# Side-chain swaps in a nanobody against an anti-sigma factor antagonist

The target was an anti-sigma factor antagonist from Planctomycetota, or possibly one domain of that protein. The binding site centred on a helix and a nearby helical turn that runs into a loop.

Target sequence: MTTDSLYVTREVGDVTVVSFQQSQILDAMTIERMGTTLKALIEGKANGRFVFDFSHVTYMSSSALGMLIGLQRRILQEQAQLKLCGVRDDIMEVFRITKLDTVFDIYKDIRATTEAFRKNL

Starting nanobody: QVQLVESGGGLVQAGDSLTLSCAASGRTSSLFAMGWFRQHPGKEREFVASIILILDVTYYADSVKGRFTISRDDVKNMVYLQMNSLKPEDTAVYYCAATNRFTLGLDPEKYNYWGQGTQVTVSS

Folding the sequences together gives this model.
């Protein structure tokens, strides 16, 4: 695990919250490392409940979006659940244009995601 | 907004194969998952198979795993259920269902749209 603090994890009840710390997710090697370590986290908690918090993220490359798609595939394979939140409006528009809004379950903020999980949504 | 029409049901002998088809029409681009459910006489609908459309992730009930295969044809807006090695206990009305909810597709309560069903009867 890198000391470069790519993301911070917290447990909120039975939900694992991953908060991305970098404002720009661009570098291919960083993206590969994020993907590898997050995939391991997902595999370590079968049927887990995960939140990815993008509130600090202002830009994502197409490689970062590809990483997220691969992680969602793994989530489904593990019969886990993933909710995204804090996606900035300009990034959300990219999600809509690319149809990624049909791939990911997206909420306003962490509170909205935990409320949705509580209601088994 | 989304209409589902099943076809391909019928009477077959144990051990036979049968393919069910589900044609989806209307506002299908927002759909997240489609699935097949079945209802035995006097029982609740039970999960058979589902597919997450954009990612092609599939799920199966234990009772059909290895015998049934769910698949889709994007061009034709079709979802199929290939049923092999059929048994008398597979006799049921089979329903196609679809949802825009982000779900594995195992729970019938999560589905927004339902077909009218097609009868499959497997005789000994």
């Amino acid at each position: 695990m890198t000391t470069d603090s790519l993301y911070v994890t917290r447990e909120v009840g039975d939900v694992t919250v991953v908060s991305f710390q970098q404002s720009q997710i661009l570098d291919a090697m960083t993206i590969e490392r994020m993907g590898t370590t997050l995939k391991a986290l997902i595999e370590g908690k079968a049927n887990g409940r995960f939140v990815f918090d993008f509130s600090h993220v202002t830009y994502m490359s197409s490689s970062a979006l590809g990483m997220l798609i691969g992680l969602q595939r793994r989530i489904l394979q593990e019969q886990a659940q993933l909710k995204l939140c804090g996606v900035r409006d300009d990034i959300m528009e990219v999600f809509r244009i690319t149809k990624l809004d049909t791939v990911f379950d997206i909420y306003k903020d962490i509170r909205a995601t935990t409320e949705a999980f509580r209601k088994n949504l | 907004q989304v209409q589902l029409v099943e076809s391909g049901g019928g009477l077959v002998q144990a051990g036979d194969s049968l393919t069910l088809s589900c044609a989806a029409s209307g506002r299908t681009s927002s759909l997240f998952a489609m699935g097949w459910f079945r209802q035995h006489p006097g029982k609740e609908r039970e999960f058979v198979a589902s597919i997450i459309l954009i990612l092609d992730v599939t799920y199966y009930a234990d009772s059909v795993k290895g015998r049934f295969t769910i698949s889709r044809d994007d061009v034709k807006n079709m979802v199929y259920l290939q049923m092999n090695s059929l048994k008398p206990e597979d006799t049921a009305v089979y329903y196609c269902a679809a949802t825009n909810r982000f779900t594995l597709g195992l729970d019938p309560e999560k589905y927004n749209y339902w077909g009218q069903g097609t009868q499959v009867t497997v005789s000994s």

No affinity was measured, so every structure and outcome described here is a prediction. Residues are numbered sequentially along each chain, without an antibody numbering scheme.

At the start, the binder's CDR2 loop covered the helix: Ile52 and Val57 rested on target Leu76, and Tyr59 hydrogen-bonded to that residue's backbone. Binder Ile54 and Leu55 met target Val103, with Leu55 also contacting Gln72 and Arg73. In CDR3, binder Phe102 lay along target residues Thr102 to Asp105, and binder Leu104 touched target Gln79.

## L104V

The L104V mutant was predicted to gain affinity over the starting design. The shorter CDR3 side chain kept its contact with target Gln79, while binder Phe32 gained target Leu76 and binder Leu55 settled against target Arg73. The benefit may therefore have come from a small reseating of the loops. The swap was carried forward.

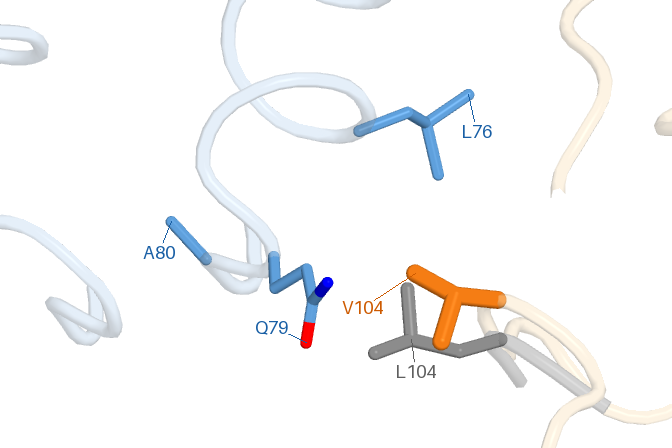
L104V beside target Leu76, Gln79 and Ala80, with the old side chain gray, the new one orange and the target's residues blue. These views use one predicted model apiece and draw its polar contacts as dashes; the discussion ignores those that don't recur across predictions.

## I54S

Put simply, I54S made the modelled binder stick less tightly than the best design so far. In CDR2, isoleucine had pressed against target Val103, which serine only grazed. Binder Lys110 gained a hydrogen bond to the backbone of target Asn120, but in this setting that apparently did not repay the lost nonpolar contact. Ile54 stayed.

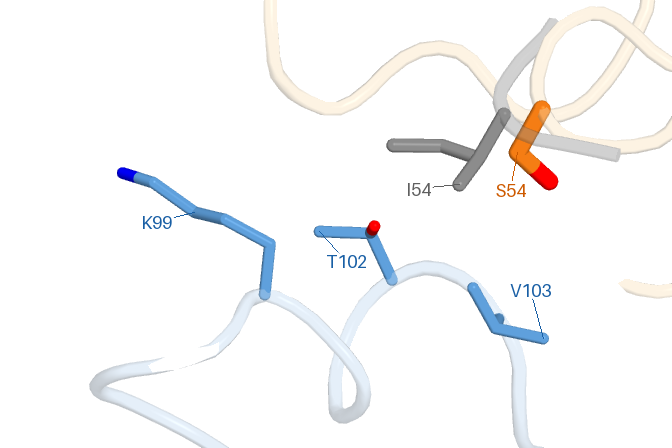
I54S beside target Lys99, Thr102 and Val103.

## K110W

Set against the best design so far, the K110W mutant showed far inferior predicted binding. The CDR3 lysine had only brushed target Asn120, yet with tryptophan the binder could not be placed reliably. So faint a contact does not explain so large a loss. The swap was discarded.

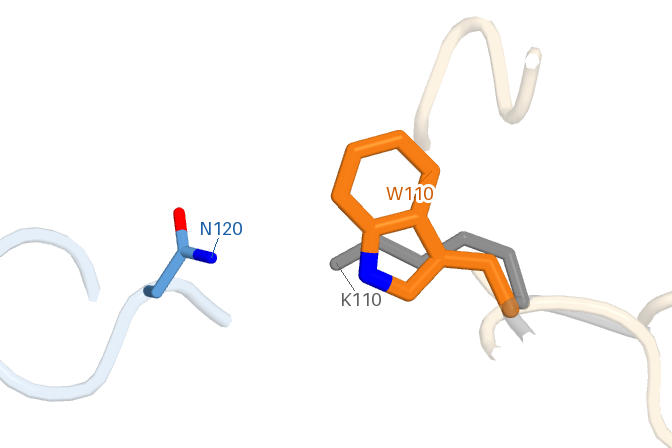
K110W beside target Asn120.

## F32R and K110W

With F32R and K110W together, the computed complex seemed about as tightly bound as the best design so far. In CDR1, Phe32 had rested on target Leu76 and Val103; arginine instead hydrogen-bonded to the backbone of target Thr102. Trp110, like the lysine, only skimmed target Asn120. Binder Leu55 shifted from target Val103 to Leu76, binder Thr103 gained target Gln81, and binder Val104 left target Gln79.

Since K110W alone had fared so poorly, Arg32 appeared to compensate for it, perhaps by providing a polar anchor. The pair was not retained.

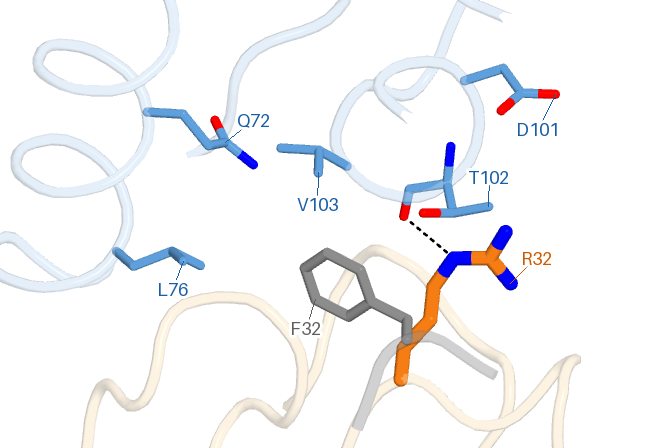
F32R beside target Gln72, Leu76, Asp101, Thr102 and Val103.

## V57Y

After V57Y, the binder was expected to hold the target much more loosely than the best design so far. This CDR2 valine had sat against target Leu76, whereas the mutant had no dependable binding position. A long aromatic side chain may not fit so close to the helix. Val57 was kept.

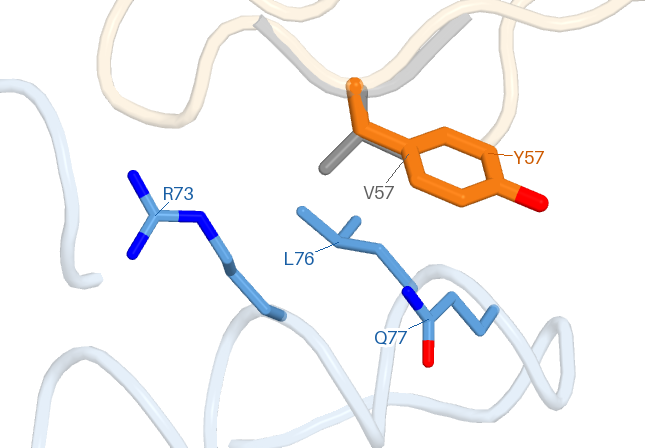
V57Y, laid onto the earlier design's pose, beside target Arg73, Leu76 and Gln77.

## L55T

The L55T mutant was predicted to lose much of its affinity. Leu55 in CDR2 had bridged target Gln72, Arg73 and Val103, with its backbone hydrogen-bonded to Arg73. With threonine, no trustworthy arrangement of the complex emerged. This shorter, more polar residue probably could not span the same surface, and the swap was rejected.

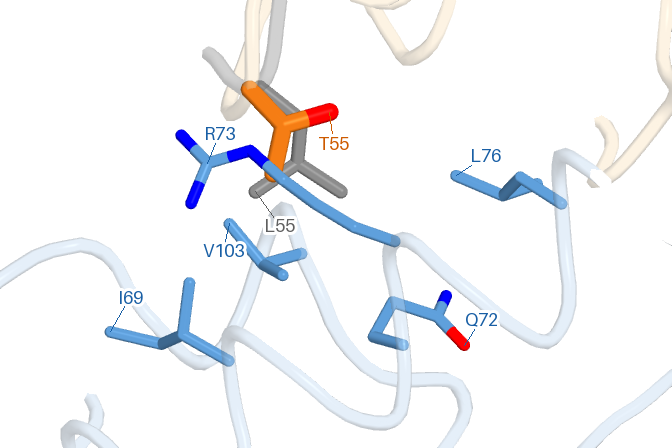
L55T, laid onto the earlier design's pose, beside target Ile69, Gln72, Arg73, Leu76 and Val103.

## F32R and I52Y

Together, F32R and I52Y made the modelled binder stick more tightly. Arg32 again exchanged the phenylalanine's nonpolar contacts for a hydrogen bond to the backbone of target Thr102, while Tyr52 took over the isoleucine's place on target Leu76.

The rest of CDR2 rearranged: Ile54 met target Thr102, Val57 reached target Gln77, and Tyr59 gave up its bond to target Leu76 to lie against Gln79. Binder Leu55 lost target Val103, and binder Val104 lost target Gln79. Neither swap was tested alone, so the credit belonged to the pair, and both were carried forward.

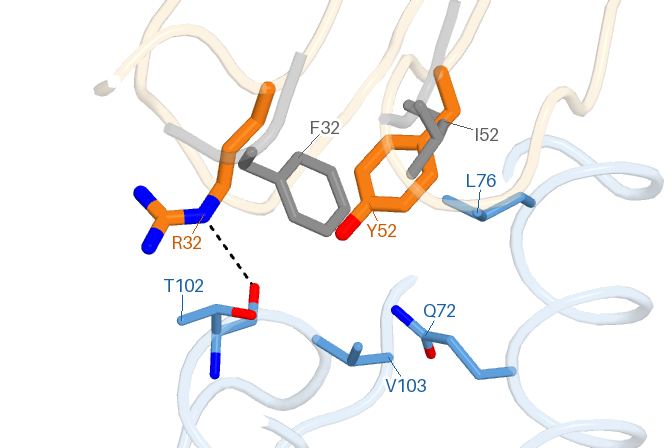
F32R and I52Y beside target Gln72, Leu76, Thr102 and Val103.

## I54S with Arg32 and Tyr52 in place

When this I54S mutant was compared with the best design so far, its predicted binding proved superior. Ile54 had by now moved to target Thr102. Serine sat against target Val103 instead, and binder Leu55 recovered its own contact with that valine.

The same swap had been unfavourable earlier, so its value depended on its neighbours. With Arg32 and Tyr52 present, a smaller residue may have let CDR2 settle closer to the target. Ser54 was adopted.

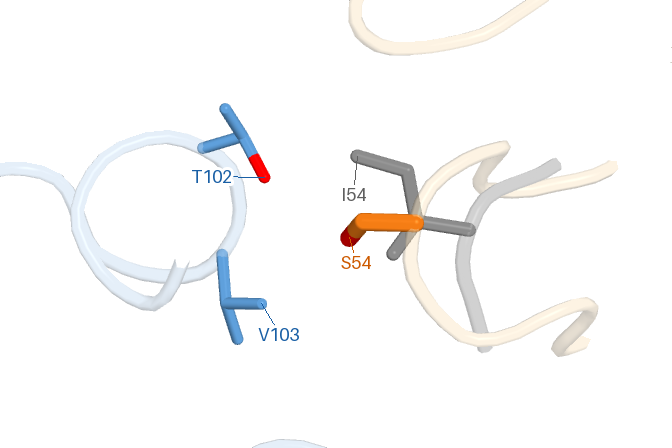
I54S beside target Thr102 and Val103.

## Y52K

With Y52K, the computed complex seemed far more loosely bound. In the best design so far, Tyr52 lay on target Leu76 and hydrogen-bonded to target Gln72 and the backbone of Val103. Lysine kept only the Leu76 contact, and binder Val57 lost touch with target Arg73.

Binder Tyr59 and Lys110 gained bonds to the target backbone at Leu76 and Asn120, respectively, without rescuing the mutant. A flexible chain presumably could not replace a rigid ring holding a hydroxyl in position. Tyr52 remained.

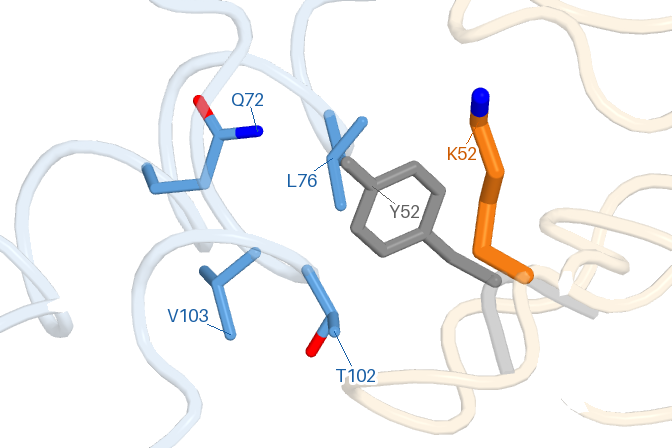
Y52K beside target Gln72, Leu76, Thr102 and Val103.

## V104F

After V104F, the binder was expected to hold on more tightly than the best design so far. The CDR3 valine had scarcely reached target Gln79, whereas phenylalanine lay against target Leu76, plausibly covering more of that nonpolar side chain. Binder Thr103 and Lys110 also gained hydrogen bonds to the target backbone at Leu121 and Asn120, respectively. The swap was carried forward.

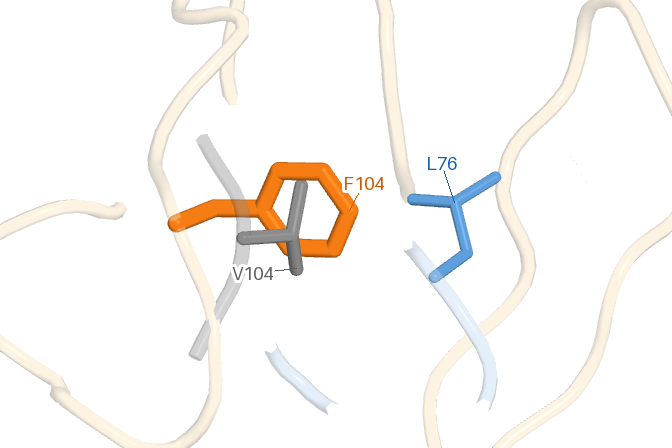
V104F beside target Leu76.

## L106S

The L106S mutant was predicted to gain affinity. Both leucine and serine made only glancing contact with target Gln79, so direct interactions did not explain the improvement. Binder Arg101 formed a hydrogen bond to the backbone of target Asn120, while binder Thr103 released target Gln81 and Leu121. Serine may have allowed CDR3 to adopt a better shape, and it was retained.

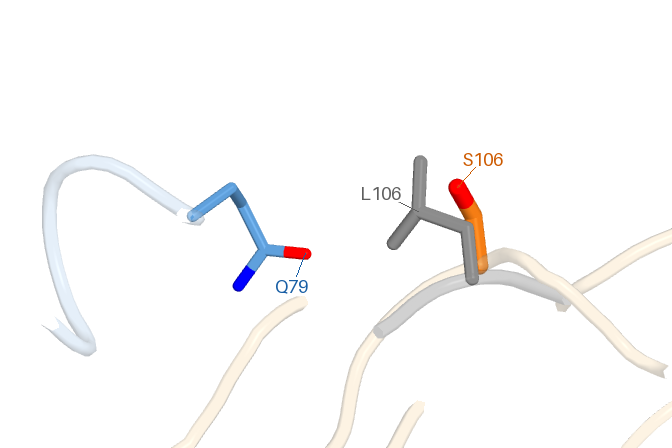
L106S beside target Gln79.

## F102L

Put simply, F102L made the modelled binder stick much less tightly. The CDR3 phenylalanine had stretched along target Thr102, Val103, Phe104 and Asp105, but leucine reached only Phe104 and Asp105. Binder Tyr52 lost its bond to target Gln72, binder Ser54 left target Val103, and binder Lys110 lost its bond to the backbone of target Asn120. The broad ring seemed to steady the whole interface, and it was kept.

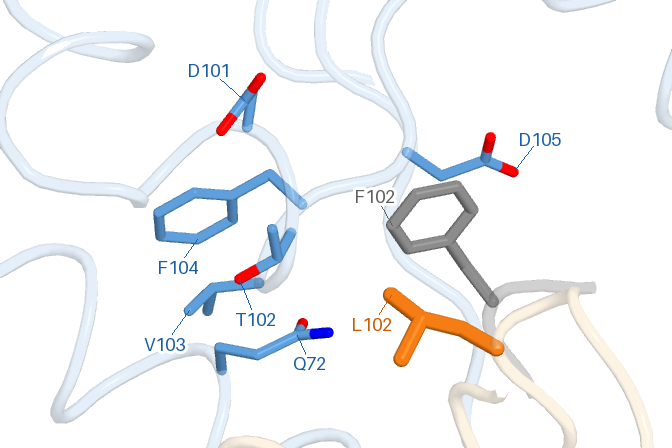
F102L beside target Gln72 and Asp101 through Asp105.

## F102N

Against the best design so far, the predicted binding of the F102N mutant was far inferior. Asparagine kept only target Asp105 of the ring's partners and hydrogen-bonded to the backbone of target Leu82. Binder Arg32 gained a bond to the backbone of target Phe104, and binder Lys110 traded the backbone of target Asn120 for Gln81. These polar contacts apparently could not replace the aromatic surface, and the swap was dropped.

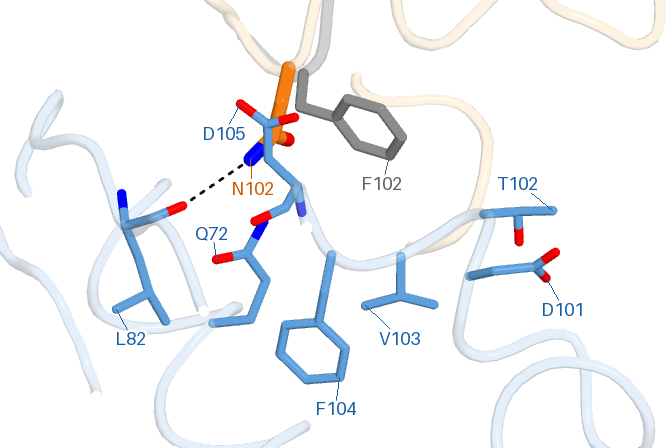
F102N beside target Gln72, Leu82 and Asp101 through Asp105.

## K110P

With K110P, the computed complex seemed more loosely bound. Lys110 had by this stage hydrogen-bonded to both the backbone and side chain of target Asn120. Proline, which has no hydrogen-bond donor, made no lasting contact. Binder Thr103 engaged target Leu121, but binder Phe102 lost target Val103 and binder Phe104 lost target Leu76, suggesting that CDR3 had been displaced. Lys110 stayed.

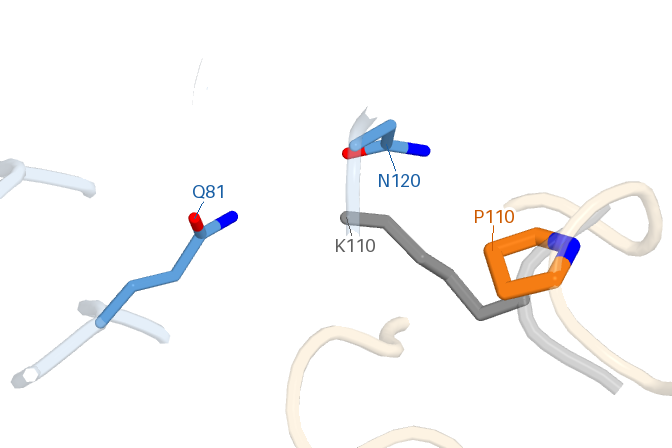
K110P beside target Gln81 and Asn120.

## L55F

After L55F, the binder was expected to hold on far more loosely than the best design so far. Phenylalanine preserved the leucine's contacts and added target Ile69 and Leu76. However, binder Tyr52 lost its bond to target Gln72, and binder Ser54 left target Val103. Binder Arg32 switched from resting on target Thr102 to bonding with its backbone, and binder Thr103 gained target Gln81. The larger ring probably wedged its neighbours out of place, and it was not adopted.

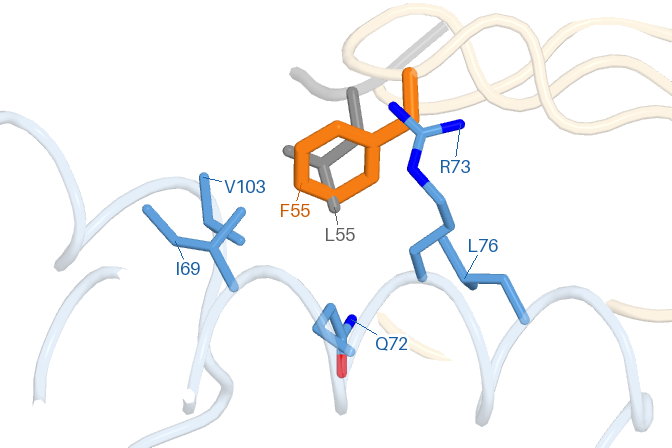
L55F beside target Ile69, Gln72, Arg73, Leu76 and Val103.

## Y52W

The Y52W mutant was predicted to suffer a large loss of affinity. Tryptophan stayed on target Leu76 but made neither the bond to target Gln72 nor the one to the Val103 backbone. Binder Arg32 also came away from target Thr102, and binder Ser54 and Leu55 from target Val103. Together with the lysine result, this suggested that tyrosine's hydroxyl and shape both mattered. Tyr52 was kept.

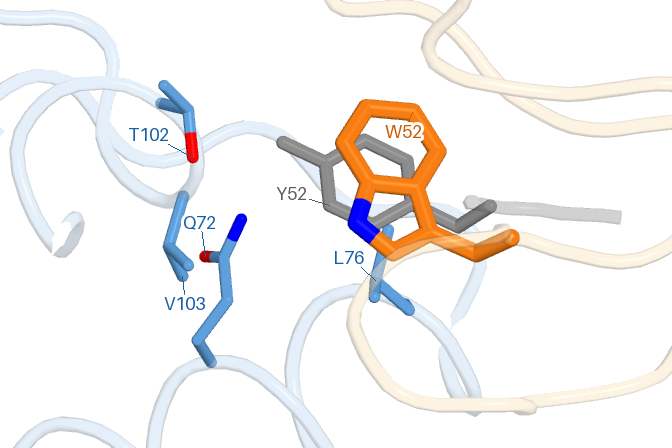
Y52W beside target Gln72, Leu76, Thr102 and Val103.

## L55Y

L55Y made the modelled binder stick far less tightly. In place of the leucine's fit against target Gln72, Arg73 and Val103, tyrosine yielded no credible docked position. Smaller and larger replacements had now both fared badly, implying a space closely matched to leucine. The swap was discarded.

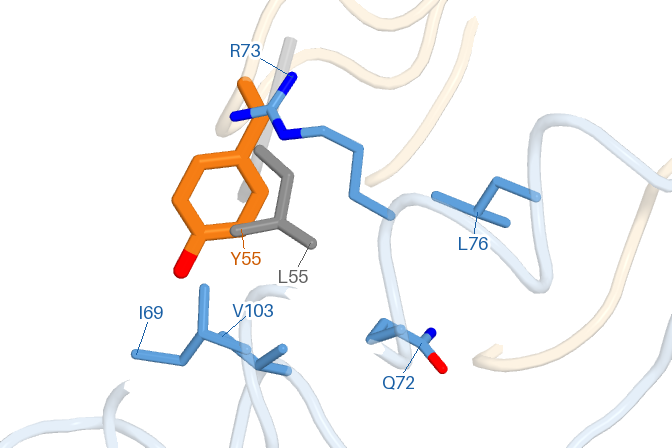
L55Y beside target Ile69, Gln72, Arg73, Leu76 and Val103.

## F104W

Compared with the best design so far, the F104W mutant had inferior predicted binding. Tryptophan lay on target Leu76 as phenylalanine had, but binder Arg101 lost its hydrogen bond to the backbone of target Asn120. The extra bulk may have nudged CDR3 without finding a new partner. Binder Phe104 remained.

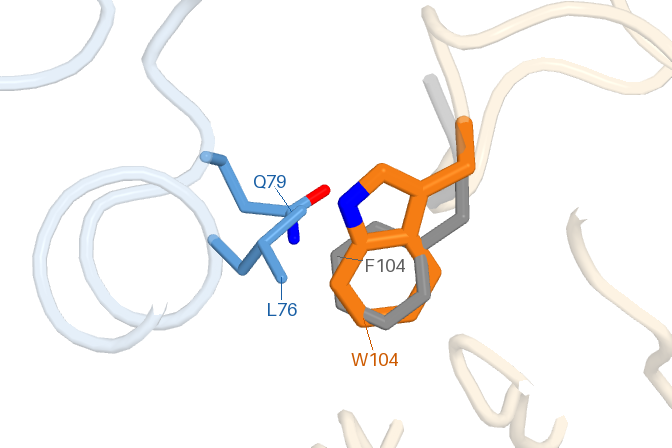
F104W beside target Leu76 and Gln79.

## What the target wants from a binder

The best design overall was the one reached with L106S. It differed from the start by F32R, I52Y, I54S, L104F and L106S, and was predicted to bind far better, through a confidently modelled interface.

Final nanobody: QVQLVESGGGLVQAGDSLTLSCAASGRTSSLRAMGWFRQHPGKEREFVASIYLSLDVTYYADSVKGRFTISRDDVKNMVYLQMNSLKPEDTAVYYCAATNRFTFGSDPEKYNYWGQGTQVTVSS

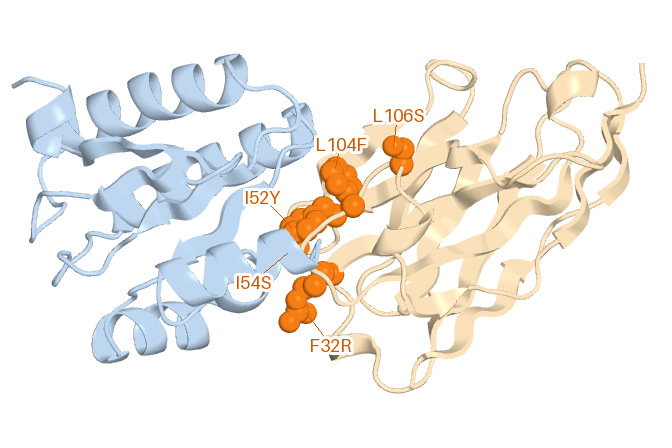
The whole final complex, with the target pale blue, the binder pale orange and the side chains that differ from the start as orange spheres.

The predictions favoured close-fitting cover of target Leu76 and Val103, edged by hydrogen bonds. Binder positions 52, 55 and 102 carried the core. They called for a tyrosine able to bond to target Gln72 and the Val103 backbone, a leucine against target Gln72, Arg73 and Val103, and a phenylalanine along target Thr102 to Asp105. Compact Val57 and aromatic Phe104 on the binder completed the cover of target Leu76.

Around this core, the predictions favoured binder Arg32, introduced with Tyr52, beside target Thr102, and binder Lys110, which joined Arg101 in bonding to target Asn120. Serine suited binder position 106, and suited position 54 only once Arg32 and Tyr52 were present.

They argued against aromatic rings at binder positions 55 and 57, threonine at 55, lysine at 52, smaller residues at 102, proline at 110, and tryptophan at 52, 104 or, without Arg32, 110. Added contacts were a poor guide to predicted affinity when they came at the expense of the core's fit.